Walking a nanobody across a mixed greasy and polar surface

The surface patch considered here poses a mixed chemical problem. Greasy side chains, both aliphatic and aromatic, sit beside polar serines and asparagines and beside charged residues of both signs. A binder has to bury the first group without stranding the others. The target is a STAS-like domain-containing protein from Weissella, and the binder is a nanobody, a single antibody domain that makes contact mostly through three loops, CDR1, CDR2 and CDR3.

Target sequence: MKEQVIKLFEILGKEKGLDQHDGEIIHEIIATNIKNQTKSIVDFSGLSVIPSFFINHAIGQLYSEYSSNTLNDYVSFDVDTLTPTQIKQIKIAMSIARTQLSSEELDADER
Starting nanobody sequence: QVQLVESGGGLVQAGASLRLSCAASGSINGISPRGLGWYRQAPGKQRELVAAIDVWDDSTNYADSVKGRFTISRDRAKNMVYLQMNSLKPEDTAVYYCNFSRYDGDYVEESWGQGTQVTVSS

The predicted pose of the binder on its target:
Amino acid sequence: MKEQVIKLFEILGKEKGLDQHDGEIIHEIIATNIKNQTKSIVDFSGLSVIPSFFINHAIGQLYSEYSSNTLNDYVSFDVDTLTPTQIKQIKIAMSIARTQLSSEELDADER
Amino acid sequence: QVQLVESGGGLVQAGASLRLSCAASGSINGISPRGLGWYRQAPGKQRELVAAIDVWDDSTNYADSVKGRFTISRDRAKNMVYLQMNSLKPEDTAVYYCNFSRYDGDYVEESWGQGTQVTVSS
């Protein structure tokens, strides 16, 4: 399988202040790689703050287009480029993205 | 997919040590939280967690019955997971299973090894 390292700092030119538009840029790169059967390995080197809404727009919203199995086959985080605090931030952001799916399932059951 | 093969089980006397190994094949990285771990099942009992290690930050979790005696570790380069079992007791007799767990919201997807027998004689 082809692999591409997605170096966020090199692509975005920012160490902090990441916004929704930055997330959409990364999302399109990853989505294109999935279509081309290329694995994306996300490299966080050079970033100081990683907001949860950035991760949600870049990666979390891929759950609306692809199964969890597909995403886990084609997308990974280079955890060696993250601090322990940043790992916690990413765990929270990804839990929120998956919780949105679970909340929809729970609401449907209650109806 | 992740495939798991255990080794290192055997028959030992109480008080002895044993090291279990688990070879993981395939990519264990991804975007969902995930762990590697050891479970055990004694005859007539339910399978129980022994030790687990988080793939992202290497944090560990142990069953109370093994704390201070067992140590889980891994070699990231070789995709190996180890369970060092010290001060073994007859109560540790069980089939030990390597496990990979991926947490996708409320669902857990799991892969299991075939198991390796550990028998501790008094």

Residues are numbered sequentially along each chain. The structures are models, and every verdict on whether a replacement helps, hurts or leaves binding alone is a calculation, not a measurement; whether any of these designs really binds is unknown. Each candidate is compared with the baseline, the best design so far, and takes its place only if it is predicted to be better.

In the starting model, the nanobody's Ile31 (CDR1) lies among the target's Ile59, Tyr63, Leu71, Val75, Phe77 and Met94. Trp56 (CDR2) covers Phe77, Val79, Ile87, Ile90 and Lys91, while Asp54 and Asp57 form salt bridges with Lys91. In CDR3, Arg102 hydrogen-bonds to Asn69 and Asp104 to Ser68.

The first candidate carries Glu109 to Thr, late in CDR3. The glutamate only grazes the target's Asn69. Predicted affinity is higher, and the threonine joins the baseline. It makes no lasting contact of its own in this model, so the contacts don't explain the gain; shedding a negative charge that had no partner may contribute.

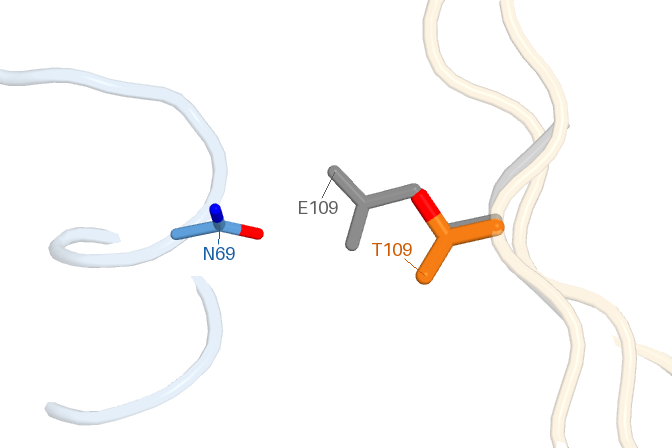
Close-up of Glu109 to Thr near the target's Asn69, with the old side chain gray, the new one orange and the target blue. Dashes in these pictures mark polar contacts in a single prediction; the text follows the consensus of the predictions, so the two can differ.

Next comes Asp58 to Gly, in CDR2. The aspartate has no steady contact with the target. The replacement is predicted to stabilize the complex, and the baseline now includes Gly58. Glycine touches nothing on the target either, so the contacts offer no explanation.

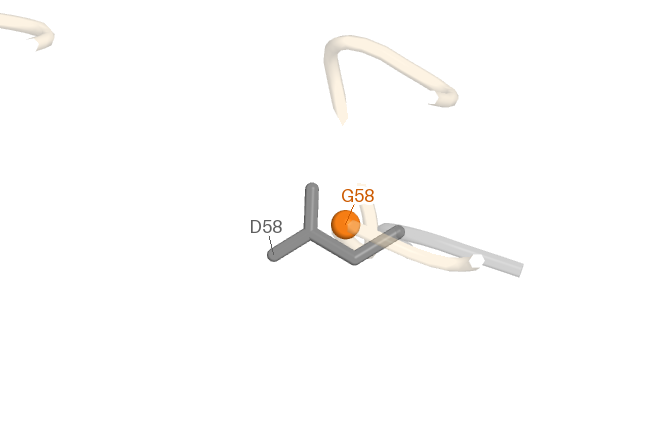
Close-up of Asp58 to Gly, where no target residue is close enough to be drawn.

Trp56 to Leu tests the large aromatic residue of CDR2, which lies against the target's Phe77, Val79, Ile87 and Lys91. Predicted affinity is much lower, and the baseline keeps its tryptophan. With leucine, the model gives no placement that can be trusted. Leucine is still greasy but smaller and not aromatic, so it probably covers less of this patch.

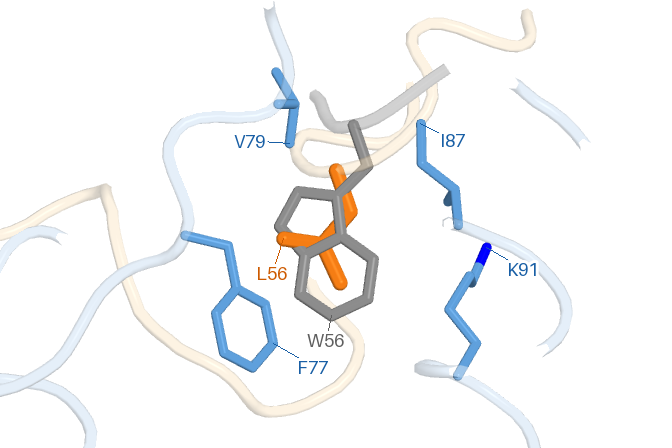
Close-up of Trp56 to Leu beside the target's Phe77, Val79, Ile87 and Lys91.

In CDR1, Ser27 to Asn swaps one small polar residue for a larger one. The serine hydrogen-bonds to the target's Asp73. This candidate is predicted to destabilize the complex strongly, so Ser27 stays. The asparagine does find contacts, touching Asn72 and Asp73 and hydrogen-bonding to the backbone of Asn72. Elsewhere, however, the nanobody's Arg34 loses its hydrogen bond to Asn72 and Asp57 its salt bridge with Lys91, losses that may outweigh the local gain.

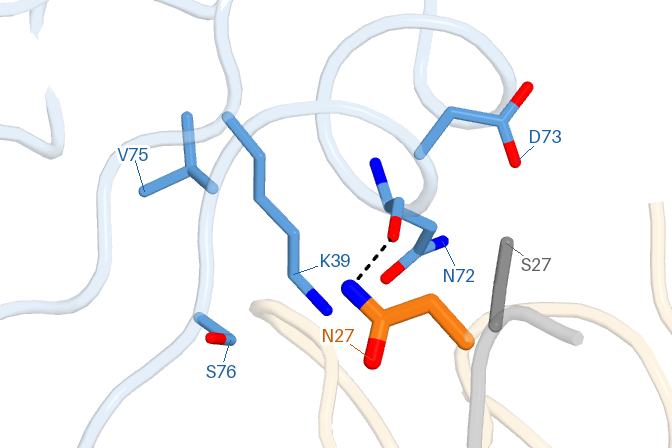
Close-up of Ser27 to Asn near the target's Lys39, Asn72, Asp73, Val75 and Ser76.

Gly35 to Ser sits at the end of CDR1, at a position with no steady target contact. Predicted affinity is higher, and Ser35 enters the baseline. The serine itself still doesn't reach the target, but the backbone of the nanobody's Gly30 now hydrogen-bonds with the backbone of Phe77. The benefit may therefore be indirect, through the shape of the loop.

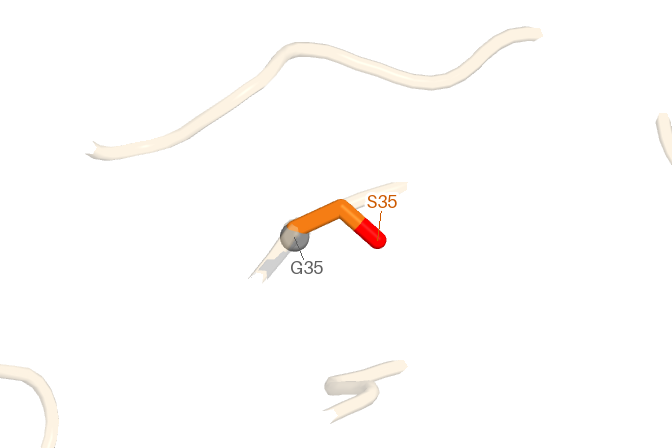
Close-up of Gly35 to Ser, where no target residue is close enough to be drawn.

Asp104 to Phe is a drastic change of character in CDR3: a charged side chain that hydrogen-bonds to the target's Ser68 gives way to an aromatic, nonpolar one. The complex is predicted to be far more stable, and Phe104 becomes part of the baseline. The phenylalanine settles among Tyr63, Met94, Ala97, Arg98, Leu101 and Leu106. A likely reason is that a large greasy side chain suits this largely nonpolar group better than a negative charge does. Contacts in CDR1 shift too: Ser27 trades its bond to Asp73 for a backbone hydrogen bond to Asn72, while Ile31 and Ser32 lose theirs to that residue.

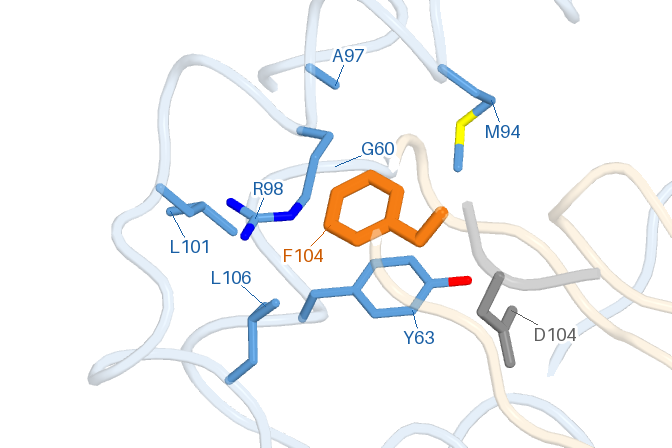
Close-up of Asp104 to Phe among the target's Gly60, Tyr63, Met94, Ala97, Arg98, Leu101 and Leu106.

The next candidate has Ile31 to His. In the current baseline this CDR1 isoleucine is surrounded by the target's Ile59, Tyr63, Leu71, Val75, Ser76 and Phe77. Predicted affinity falls a long way, and the isoleucine is kept. Histidine still touches much of the patch and even adds hydrogen bonds to Tyr63 and to the backbones of Leu71 and Val75. Those gains evidently don't compensate in the prediction, perhaps because a polar ring is a poorer match for a mostly greasy setting; Arg34 also loses its bond to Asn72.

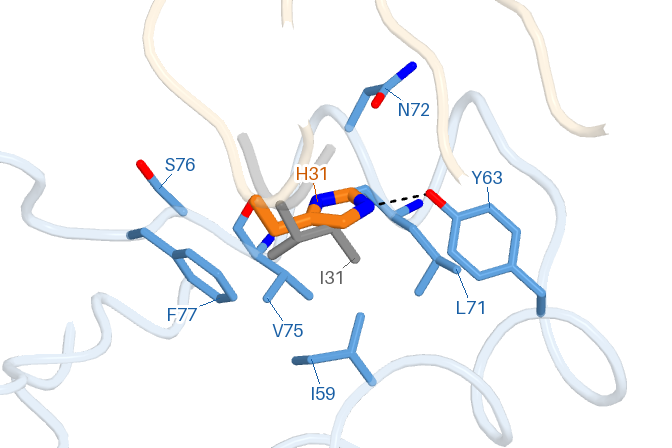
Close-up of Ile31 to His near the target's Ile59, Tyr63, Leu71, Asn72, Val75, Ser76 and Phe77.

Arg102 to Asn shortens a CDR3 side chain and removes its charge. The arginine hydrogen-bonds to the backbone of the target's Ser68 and to Asn69, and rests against Asn72. The replacement is predicted to be strongly destabilizing, so the baseline is unchanged. No reliable pose emerges for the asparagine, which is probably too short to span the same polar group.

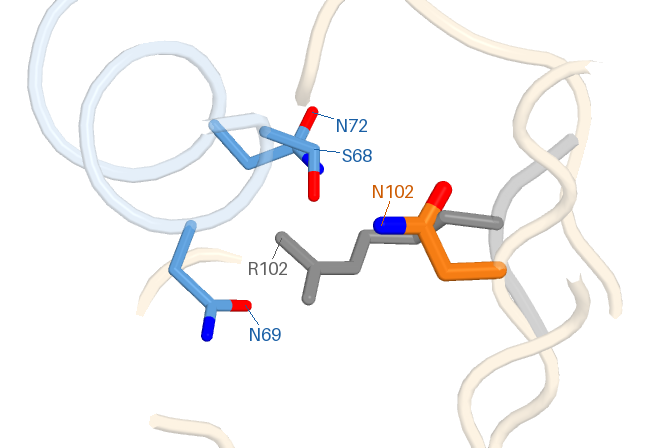
Close-up of Arg102 to Asn near the target's Ser68, Asn69 and Asn72.

Thr109 to Arg returns to the position first altered in CDR3. In the present baseline the threonine hydrogen-bonds to the target's Ser68. Predicted affinity is much lower with arginine, and Thr109 remains. The model can't place this candidate with confidence; the added bulk and charge may not fit where a small neutral side chain does.

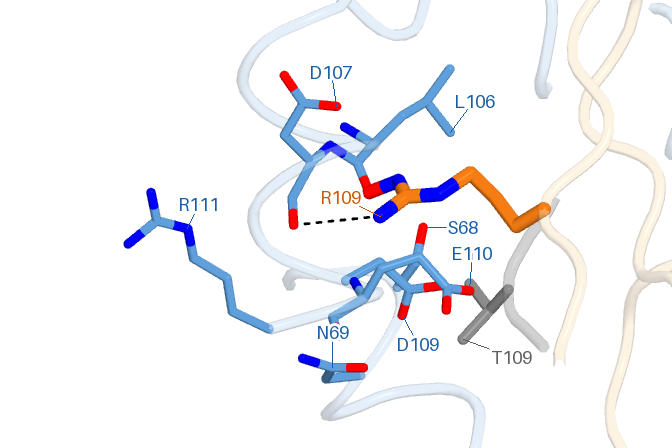
Close-up of Thr109 to Arg near the target's Ser68, Asn69, Leu106, Asp107, Asp109, Glu110 and Arg111.

Ile31 to Asp puts a negative charge where the isoleucine meets Ile59, Tyr63, Leu71, Val75, Ser76 and Phe77 of the target. The candidate is predicted to bind far more weakly, and the baseline stands. Its pose is not dependable. Burying a charge among mainly nonpolar side chains is costly, which is the likely trouble.

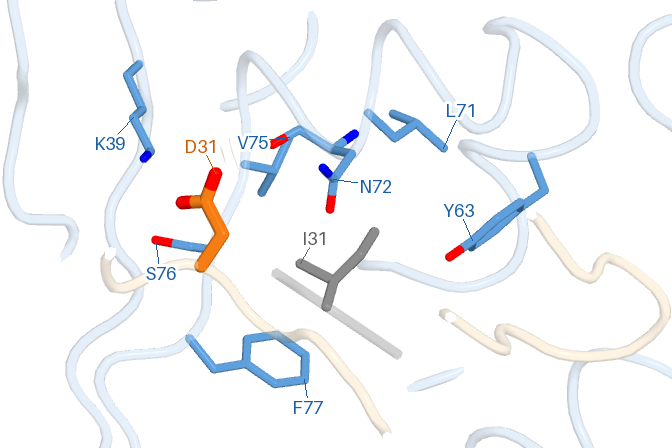
Close-up of Ile31 to Asp, laid onto the earlier design's pose, near the target's Lys39, Tyr63, Leu71, Asn72, Val75, Ser76 and Phe77.

Phe100 to Glu changes a CDR3 aromatic that makes only glancing contact with the target's Asn72. Even so, the complex is predicted to be much less stable, and Phe100 is retained. The glutamate version has no well-defined pose, and such a slight original contact doesn't explain so large a loss.

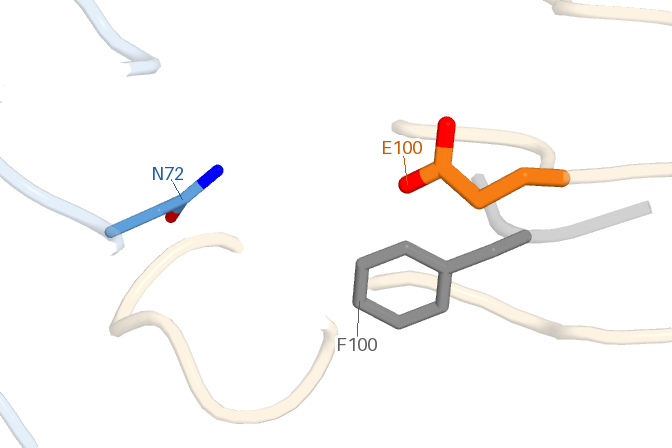
Close-up of Phe100 to Glu near the target's Asn72.

Gly105 to Val adds a branched side chain right beside Phe104. The glycine just brushes the target's Ser95 and Arg98. Predicted affinity drops sharply, leaving the baseline as it was. The modelled interface is no longer trustworthy, and a plausible cause is that there is little room here for anything larger than glycine.

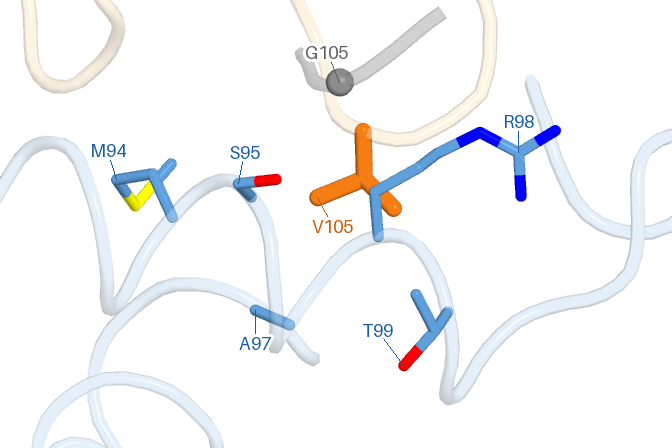
Close-up of Gly105 to Val, laid onto the earlier design's pose, near the target's Met94, Ser95, Ala97, Arg98 and Thr99.

Asp106 to Tyr replaces a CDR3 acid that forms a salt bridge with the target's Arg98. The change is predicted to destabilize the complex severely, and the aspartate stays. Tyrosine receives no convincing placement. Being neutral, it cannot restore the charge pairing with Arg98, which probably matters.

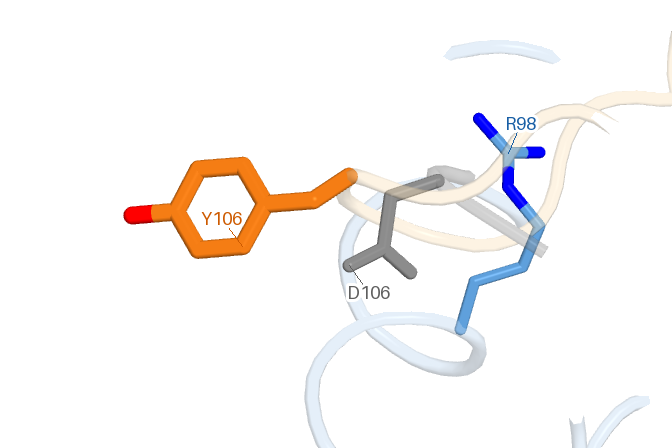
Close-up of Asp106 to Tyr near the target's Arg98.

Asn29 to Tyr enlarges a CDR1 residue that lightly meets the target's Asn72 and Ser76. Predicted affinity is far lower, so Asn29 is kept. The model settles on no firm pose, perhaps because the bulky aromatic ring crowds a spot that the smaller asparagine only skims.

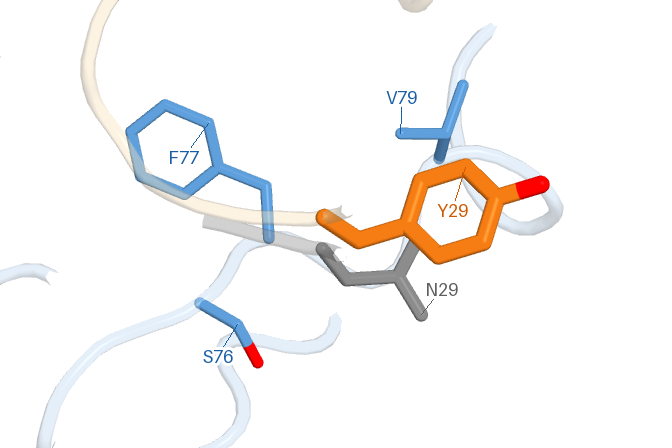
Close-up of Asn29 to Tyr near the target's Ser76, Phe77 and Val79.

Ser27 to Gly strips the side chain from a position that now touches the target's Asn72 and hydrogen-bonds to it through its backbone. The candidate is predicted to be much worse, and the serine is retained. Glycine has no steady contact with the target, and Arg102 loses its bond to the backbone of Ser68. The lost side chain may matter, directly or by loosening the loop.

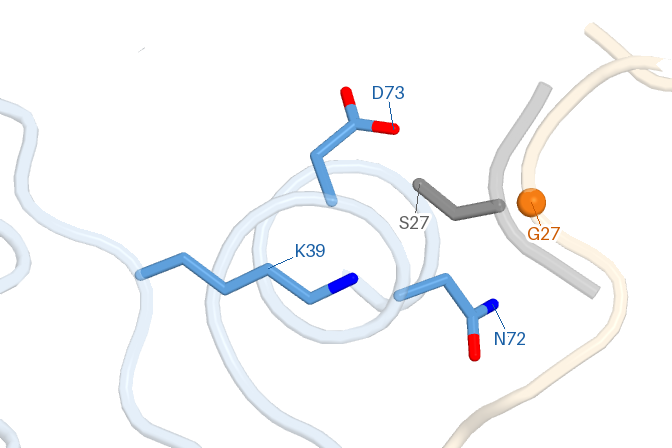
Close-up of Ser27 to Gly near the target's Lys39, Asn72 and Asp73.

Ser27 to Met goes the other way, offering a long, greasy side chain in place of the small polar one beside Asn72. Again a large drop in affinity is predicted, and the baseline does not move. No pose can be relied on. Methionine is a poor chemical match for the polar Asn72 and Asp73 nearby.

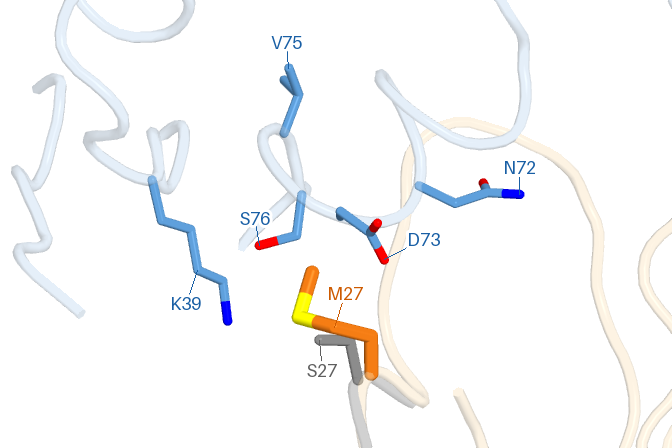
Close-up of Ser27 to Met near the target's Lys39, Asn72, Asp73, Val75 and Ser76.

Ile31 to Tyr keeps some greasy character but adds a ring and a hydroxyl, in the same pocket of Ile59, Tyr63, Leu71, Val75, Ser76 and Phe77. The complex is predicted to be strongly destabilized, and Ile31 persists. The model finds no secure arrangement, which fits the idea that the space suits a compact, nonpolar side chain.

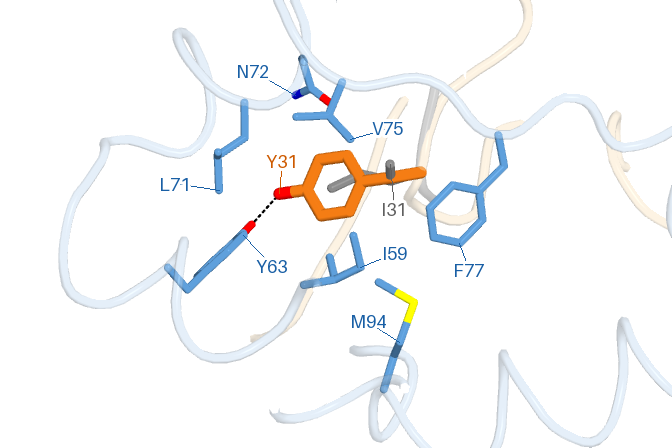
Close-up of Ile31 to Tyr near the target's Ile59, Tyr63, Leu71, Asn72, Val75, Phe77 and Met94.

Phe100 to Trp keeps the aromatic character and adds size, at the position that just grazes Asn72. Predicted affinity is much lower here as well, and the phenylalanine stays. The pose is uncertain, and the contacts again say little about why.

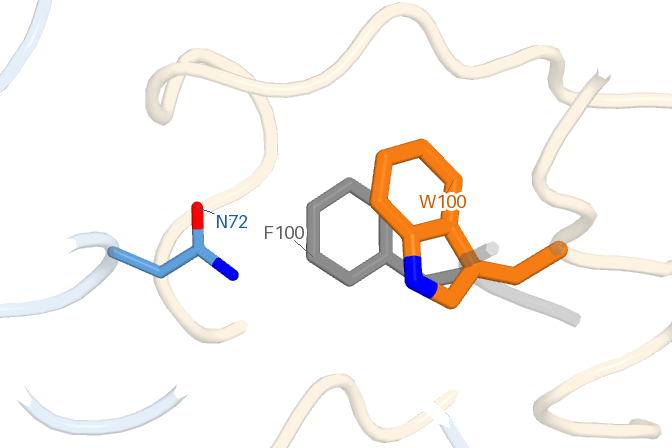
Close-up of Phe100 to Trp near the target's Asn72.

Tyr107 to Thr trims a CDR3 aromatic that lies against the target's Leu106 and Asp107 and hydrogen-bonds to Asp107. The replacement is predicted to be strongly destabilizing, and it is not carried forward. Threonine keeps no steady contact with the target, most likely because it is too small to cover the same ground. Ser27 also loses its contacts with Asn72.

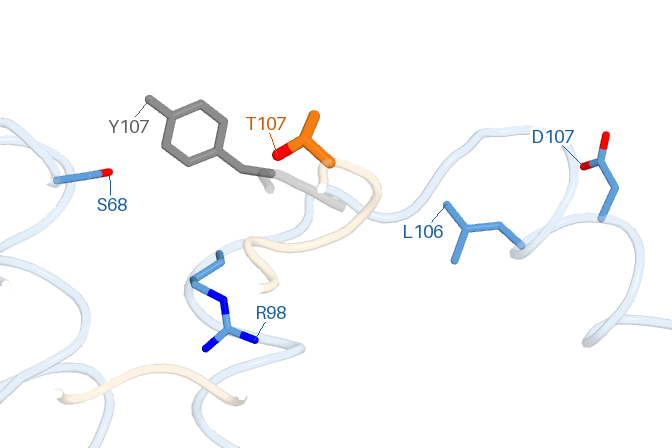
Close-up of Tyr107 to Thr near the target's Ser68, Arg98, Leu106 and Asp107.

The best design overall is therefore the baseline that carries Ser35, Gly58, Phe104 and Thr109, predicted to be far better than the starting nanobody.

Final nanobody sequence: QVQLVESGGGLVQAGASLRLSCAASGSINGISPRSLGWYRQAPGKQRELVAAIDVWDGSTNYADSVKGRFTISRDRAKNMVYLQMNSLKPEDTAVYYCNFSRYFGDYVTESWGQGTQVTVSS

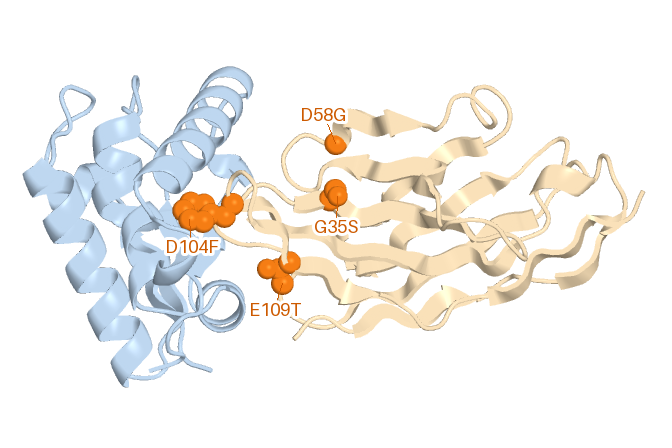
The whole final complex, with the target pale blue, the nanobody pale orange and the side chains that differ from the start as orange spheres.

What does this target want from a binder? The predictions favor greasy side chains at three positions: a compact aliphatic one at 31, where histidine, aspartate and tyrosine all fare far worse; a large aromatic one at 56; and phenylalanine at 104, facing the target's Tyr63, Met94 and Leu101. Around these, they favor polar and charged partners: Arg102 for Ser68 and Asn69, Asp106 for Arg98, and Tyr107 for Leu106 and Asp107. Asp54 and Asp57 pair with Lys91 in the final model, though neither was varied.

Small residues matter too. Serine is preferred at 27 over asparagine, glycine and methionine, and threonine at 109 over glutamate and arginine. Glycine is favored over valine at 105, and asparagine over tyrosine at 29. Phenylalanine is favored at 100, and serine at 35 and glycine at 58 are predicted to help, for reasons the contacts leave open. The things to avoid, on these predictions, are polar or charged groups in the pocket of Ile31, extra bulk at 29 and 105, and trading away a well-placed partner: at positions 27 and 31, new hydrogen bonds did not rescue the candidates that gained them.